How does an antibody grip a surface that is partly greasy and partly charged? This site on an acylphosphatase from Pyronemataceae mixes tyrosine, valine and proline with lysine, arginine and glutamine, spread over helices, loops and a little strand. A binder has to cover the nonpolar parts without leaving polar groups buried and unpartnered.

The target sequence is: MVSALKRIHFTAHGGIVQGVYFRVHTVKAAEQLQLTGWVRNLPSGTAVEGEAQGPEDRLKEFLKAVDKGPPGSHVVRLDQKAIPLKESEEGFRKVKSYEQPPV

The starting antibody Fv is: VH: EVKLEESGGGLVQPGGSMKLSCATSGFTFGFYAMDWVRQSPEKGLEWVAEIFVSPLVTATYYAESVKGRFTISRDDSKRRVYLQMNTLRAEDTGIYYCTGIQMARGYIEYWGQGTLVTVSA VL: DVVMTQTPLSLPVSLGNQASISCRSSQSLLDSANNNYLHWYLQKPGQSPKLLIYKASNRASGVPDRFSGSGSGTDFTLKISRVEAEDLGVYFCSQTLEHPFTFGSGTKLEIK

Every structure and every verdict on binding here comes from computation, with no experiment behind it. Numbering runs sequentially along each chain instead of following an antibody scheme. Binder residues are marked VH or VL, and each trial is built on, and compared with, the best design so far.

Q: What happens with VH F52→R + VL D31→N + VL H99→T?

A: The variant is expected to be a far weaker binder, and it cannot be placed reliably on the target. VH F52, in CDR-H2, originally lies against target Y21 and V24. VL D31, in CDR-L1, hydrogen bonds to target N41, while VL H99, in CDR-L3, only grazes the surface. Putting charged arginine on a nonpolar patch is a plausible culprit, but the three effects cannot be separated.

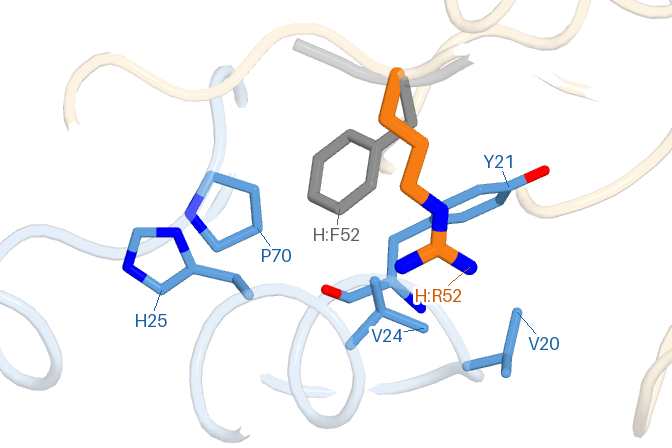
VH F52→R overlaid on the earlier pose near target Y21, V24 and H25, with the old side chain gray, the new one orange and target residues blue. Dashes in these pictures mark polar contacts in a single prediction; the text counts only contacts that most of the models share.

Q: How does VH M103→N fare?

A: It scores far below the starting design. The methionine in CDR-H3 rests against the rings of target Y21 and P71, and with asparagine no dependable complex emerges. A short, polar amide is probably a poor replacement for a flexible, greasy chain that can mold itself around rings.

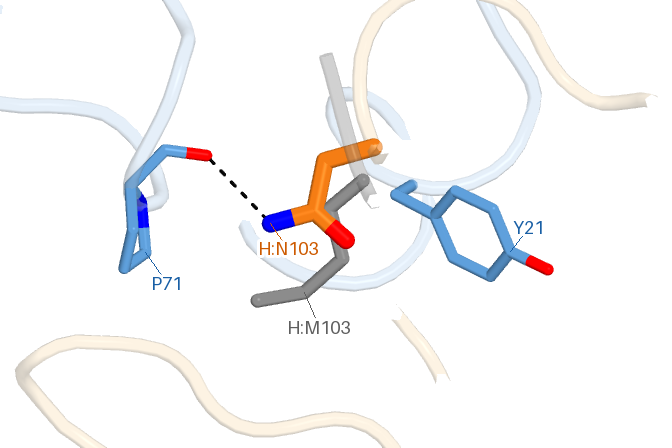
VH M103→N beside target Y21 and P71.

Q: What does VH V57→F do?

A: The ranking hardly moves, so valine stays. In CDR-H2, valine touches target K28 and A29, whereas phenylalanine touches target H25 and K28. Meanwhile VH S54 loses contact with target P70, and VH A59 with target K28. The ring seems to fit, but only by trading some contacts for others.

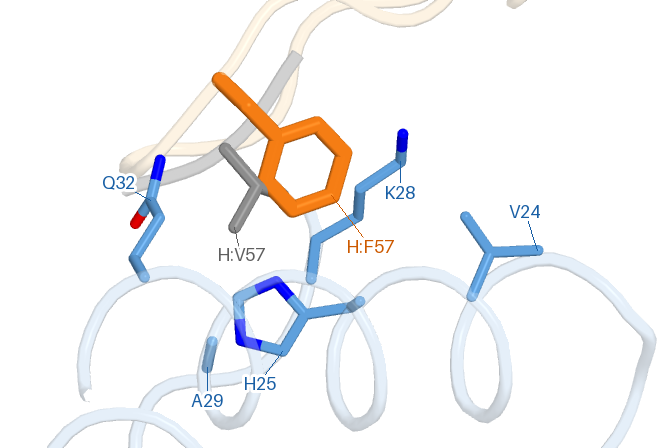
VH V57→F with target H25, K28 and A29.

Q: What about VH S54→R + VH V57→L + VL L30→Y?

A: This is a far poorer predicted binder, with no trustworthy pose. VH S54, in CDR-H2, had hydrogen bonded to target H25 and nestled against target P70, a space that arginine may be too long for. That is only a suspicion, since VH V57 also changes beside target K28 and A29, as does VL L30, a CDR-L1 residue that brushes target Y98.

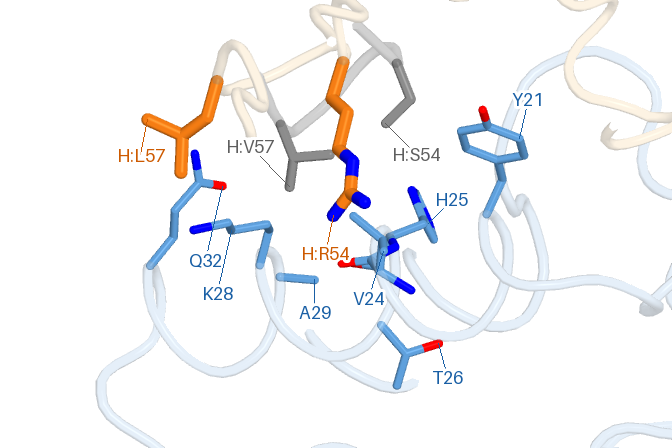
VH S54→R + VH V57→L overlaid on the earlier pose, near target H25, K28 and A29.

Q: How does the design respond to VH E50→K?

A: It ranks far worse. The glutamate, at the start of CDR-H2, both touches target Y21 and hydrogen bonds to it. A carboxylate readily accepts a hydrogen bond from a tyrosine hydroxyl, while a charged lysine can only donate. Losing that pairing and reversing the charge likely explains why the model no longer settles on a complex.

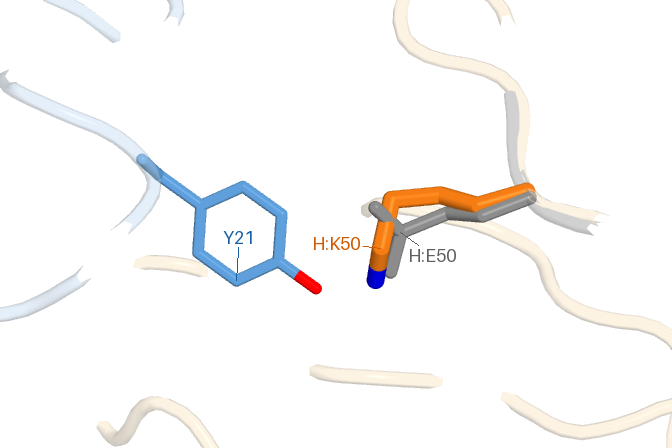
VH E50→K overlaid on the earlier pose beside target Y21.

Q: What comes of VH V57→N + VH I101→M + VL D31→Q?

A: Predicted binding is far weaker, and the docking becomes uncertain. VH I101, in CDR-H3, had leaned on target Y21, VH V57 on target K28 and A29, and VL D31 had hydrogen bonded to target N41. The trial reshapes the first, makes the second polar and removes the charge from the third. Any of these could contribute.

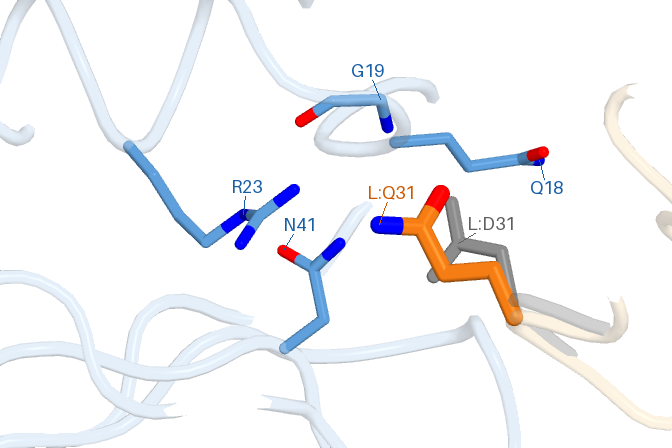
VL D31→Q overlaid on the earlier pose among target Q18, G19, R23 and N41.

Q: What is the effect of VH R105→K?

A: The variant ranks better and becomes the best design so far, so lysine is carried forward. Neither residue makes a lasting contact with the target from this CDR-H3 position, and both are positive. An indirect effect on the loop is possible, but the contacts do not explain the gain.

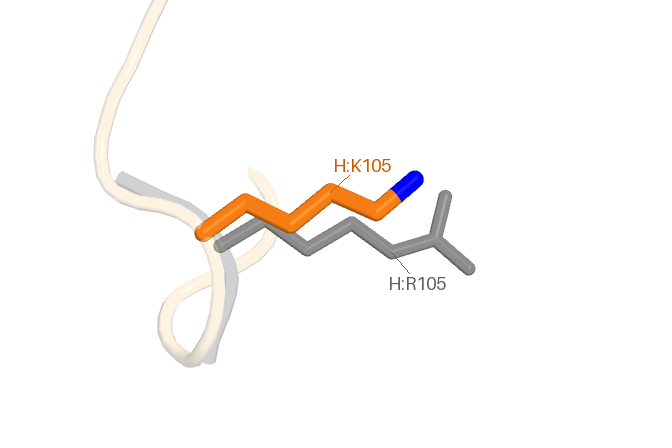
VH R105→K, with no target residue near enough to draw.

Q: Where does VL T96→S leave things?

A: It scores below the best design so far. Threonine and serine both just skim target V20 from CDR-L3, so the contacts offer no explanation. Threonine's extra methyl group may help support the loop.

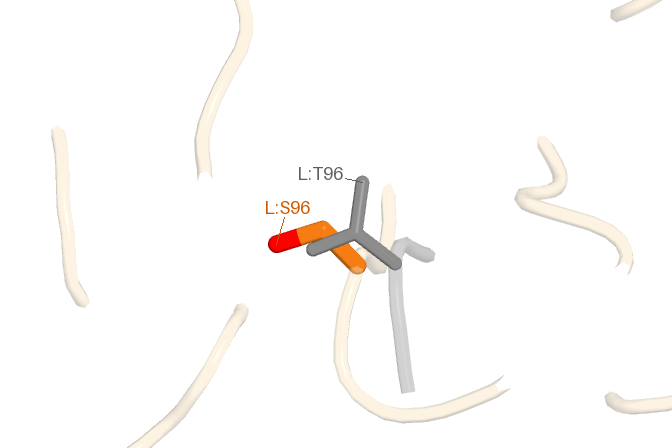
VL T96→S, with no target residue close enough to show.

Q: How does VH P55→I compare?

A: It is a poorer predicted binder. Isoleucine keeps proline's contact with target K68, although over in the other chain VL L30 loses touch with target Y98. Proline restricts the backbone, so its value here may lie in shaping CDR-H2, something another nonpolar side chain would not reproduce.

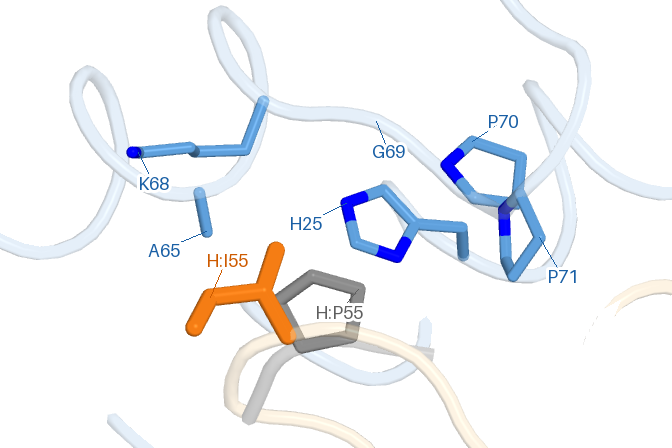
VH P55→I near target K68, G69 and P70.

Q: What follows from VH A33→F?

A: The design is expected to be a far weaker binder. This CDR-H1 alanine sits directly against target Y21, and with phenylalanine the model finds no convincing arrangement. Two aromatic rings can stack well given room, but a spot filled by a methyl group probably has none to spare.

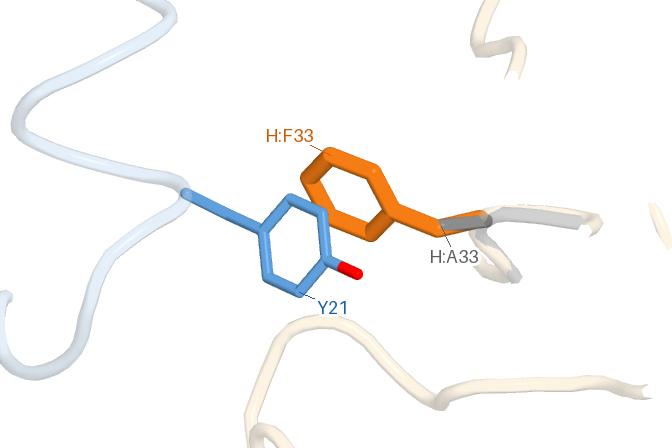
VH A33→F overlaid on the earlier pose next to target Y21.

Q: How about VH I101→V + VH M103→L + VL D31→L?

A: The combination ranks worse. Both VH replacements still touch target Y21, and VH L103 also keeps target P71. The visible change is at VL D31, which in the best design so far forms a salt bridge with target R23 and hydrogen bonds to target N41 and S97. Leucine merely lies against target Q18 and N41.

Nearby, VL E98 gains contacts with target K96 and S97, while VL Q27 loses its hydrogen bond to target K96. The lost polar pairings may be costly, though a subtly poorer fit in VH could matter too.

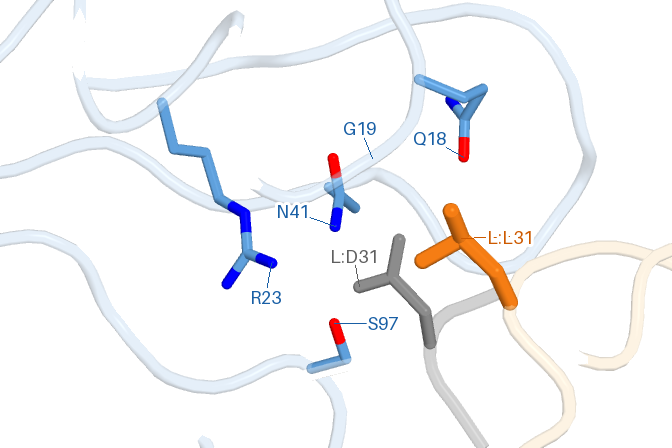
VL D31→L among target Q18, R23, N41 and S97.

Q: What does VH Q102→D bring?

A: It scores far above the best design so far, and aspartate is kept. Neither side chain holds a steady contact from this CDR-H3 position. Elsewhere, CDR-H2 engages more of the target: VH F52 reaches target H25, VH P55 reaches target G69 and VH L56 reaches target K64. VL loosens somewhat, with VL D31 giving up contacts to target N41 and S97.

The aspartate may reshape CDR-H3 and shift how the Fv sits, or its charge may suit a lysine-rich site. Both explanations are inferences.

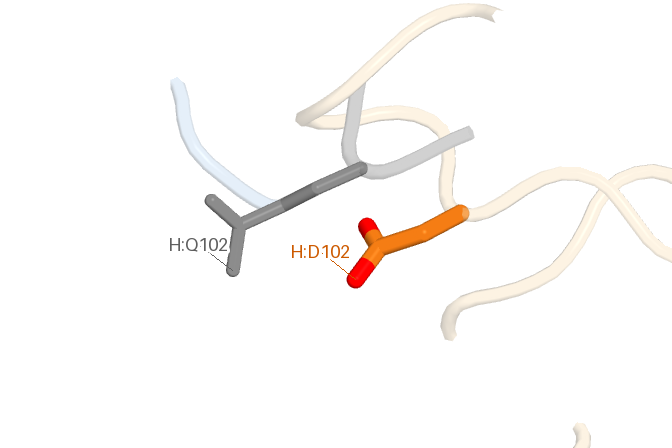
VH Q102→D, with no target residue within drawing range.

Q: And VH Y32→F?

A: The predicted binding is essentially unchanged, and tyrosine remains. This CDR-H1 position has no regular contact with the target in either form, which fits a hydroxyl group that contributes little.

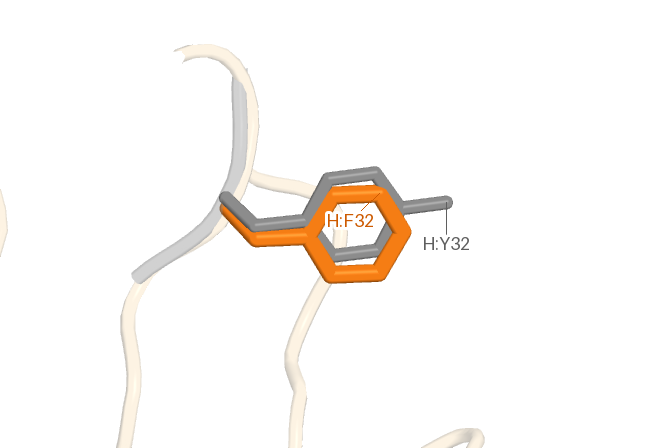
VH Y32→F, with no target residue near enough to appear.

Q: What results from VH V57→I + VL D31→L + VL A33→S?

A: This variant is a far poorer predicted binder. VH I57 keeps target H25 and K28 but misses target A29. VL L31 touches target Q18 and N41 and makes a backbone hydrogen bond with target G45, where aspartate had only grazed target Q18 and R23. VL S33, in CDR-L1, loses alanine's faint contact with target Q18.

CDR-L3 picks up target R23, but CDR-H2 loses ground: VH F52 leaves target H25, VH L56 leaves target K64, and VH T58 drops its backbone hydrogen bond to target Q32. The gains in VL apparently fail to offset these losses, though no single substitution can be blamed.

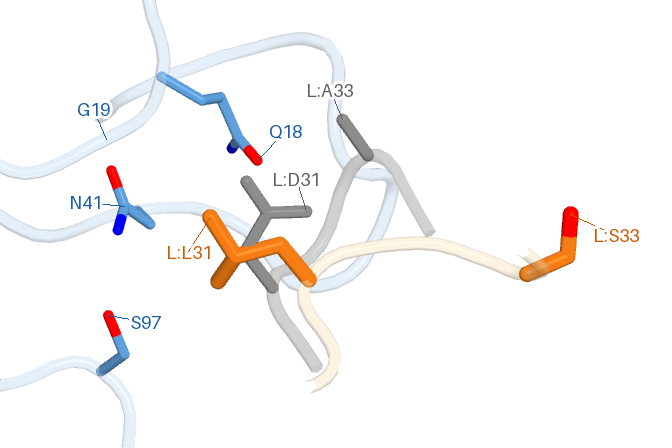
VL D31→L + VL A33→S near target Q18 and N41, with the earlier binder overlaid on the new pose.

Q: How does VH Y32→F + VL A33→N + VL N35→T turn out?

A: It is expected to be a stronger binder, and all three substitutions are carried forward. Where alanine hardly reached target Q18, VL N33 hydrogen bonds to it and to the backbone of target G45, against which it also rests. Its neighbor VL S32 gains contact with target N41. VH 32 and VL 35 have no steady target contact before or after.

An amide can both donate and accept hydrogen bonds, which suits these polar loops. Since VH Y32→F alone made no difference, the two CDR-L1 changes are the likelier source of the gain, but neither is tested by itself.

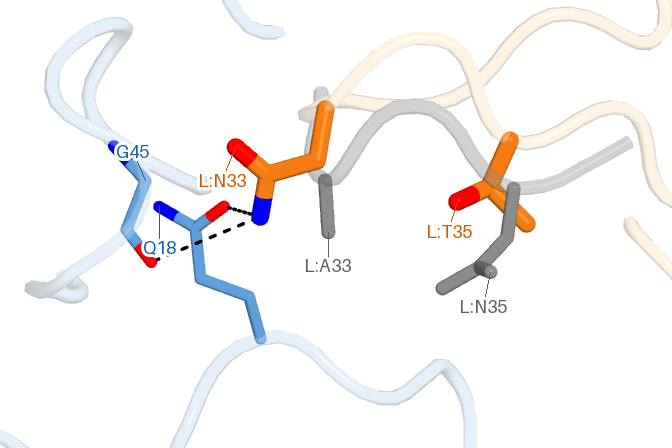
VL A33→N + VL N35→T with target Q18 and G45.

Q: What does VH L56→M change?

A: It ranks about level with the best design so far, so leucine stays. Methionine preserves this CDR-H2 position's backbone hydrogen bond to target Q32 and its contacts with target K64 and A65, and extends to target E61 and K68. However, VL S32 loses its snug contact with target N41, and VL N33 its hydrogen bond to target G45. The changes may simply cancel.

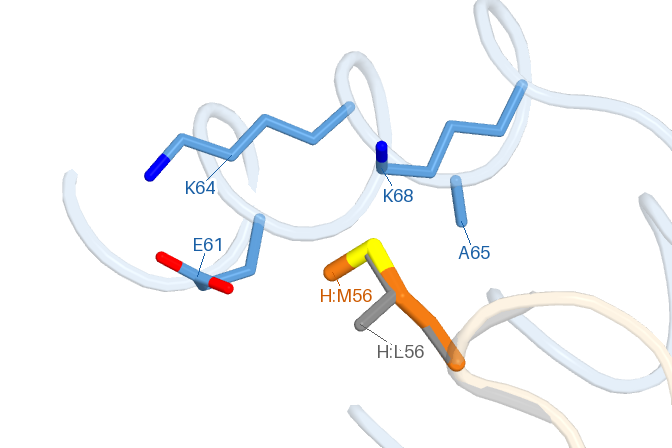
VH L56→M against target E61, K64, A65 and K68.

The best design overall carries VH Y32→F + VH Q102→D + VH R105→K + VL A33→N + VL N35→T. It ranks far better than the start, and its interface is modelled with confidence.

Its sequence is: VH: EVKLEESGGGLVQPGGSMKLSCATSGFTFGFFAMDWVRQSPEKGLEWVAEIFVSPLVTATYYAESVKGRFTISRDDSKRRVYLQMNTLRAEDTGIYYCTGIDMAKGYIEYWGQGTLVTVSA VL: DVVMTQTPLSLPVSLGNQASISCRSSQSLLDSNNTNYLHWYLQKPGQSPKLLIYKASNRASGVPDRFSGSGSGTDFTLKISRVEAEDLGVYFCSQTLEHPFTFGSGTKLEIK

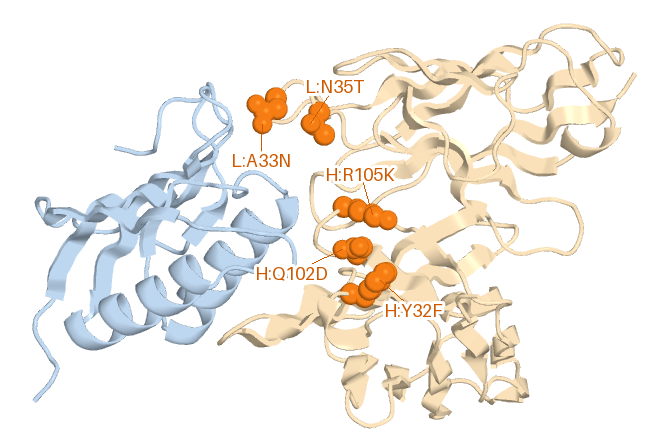
The whole final complex, with the target pale blue, the binder pale orange and side chains that differ from the start as orange spheres.

So what does this target want? Above all, the predictions favor a close fit around target Y21: small alanine at VH 33, a hydrogen-bond-accepting glutamate at VH 50, and nonpolar VH F52, I101 and M103. Single substitutions that add bulk at VH 33, positive charge at VH 50 or polarity at VH 103 are the clearest things to avoid.

Along the target's helices, the predictions favor proline at VH 55, and the best design keeps a small serine at VH 54 bonded to target H25. VH 56 and 57 are more forgiving, accepting methionine and phenylalanine respectively without benefit.

On the VL side, the favored model uses polar partners: VL D31 for target R23, VL S32 and N33 for target Q18 and its surroundings, and VL E98 for target K94. Every variant replacing VL D31 ranks worse, though always alongside other substitutions. Finally, the predictions favor threonine at VL 96, aspartate at VH 102 and lysine at VH 105, so positions with little or no direct contact deserve attention too.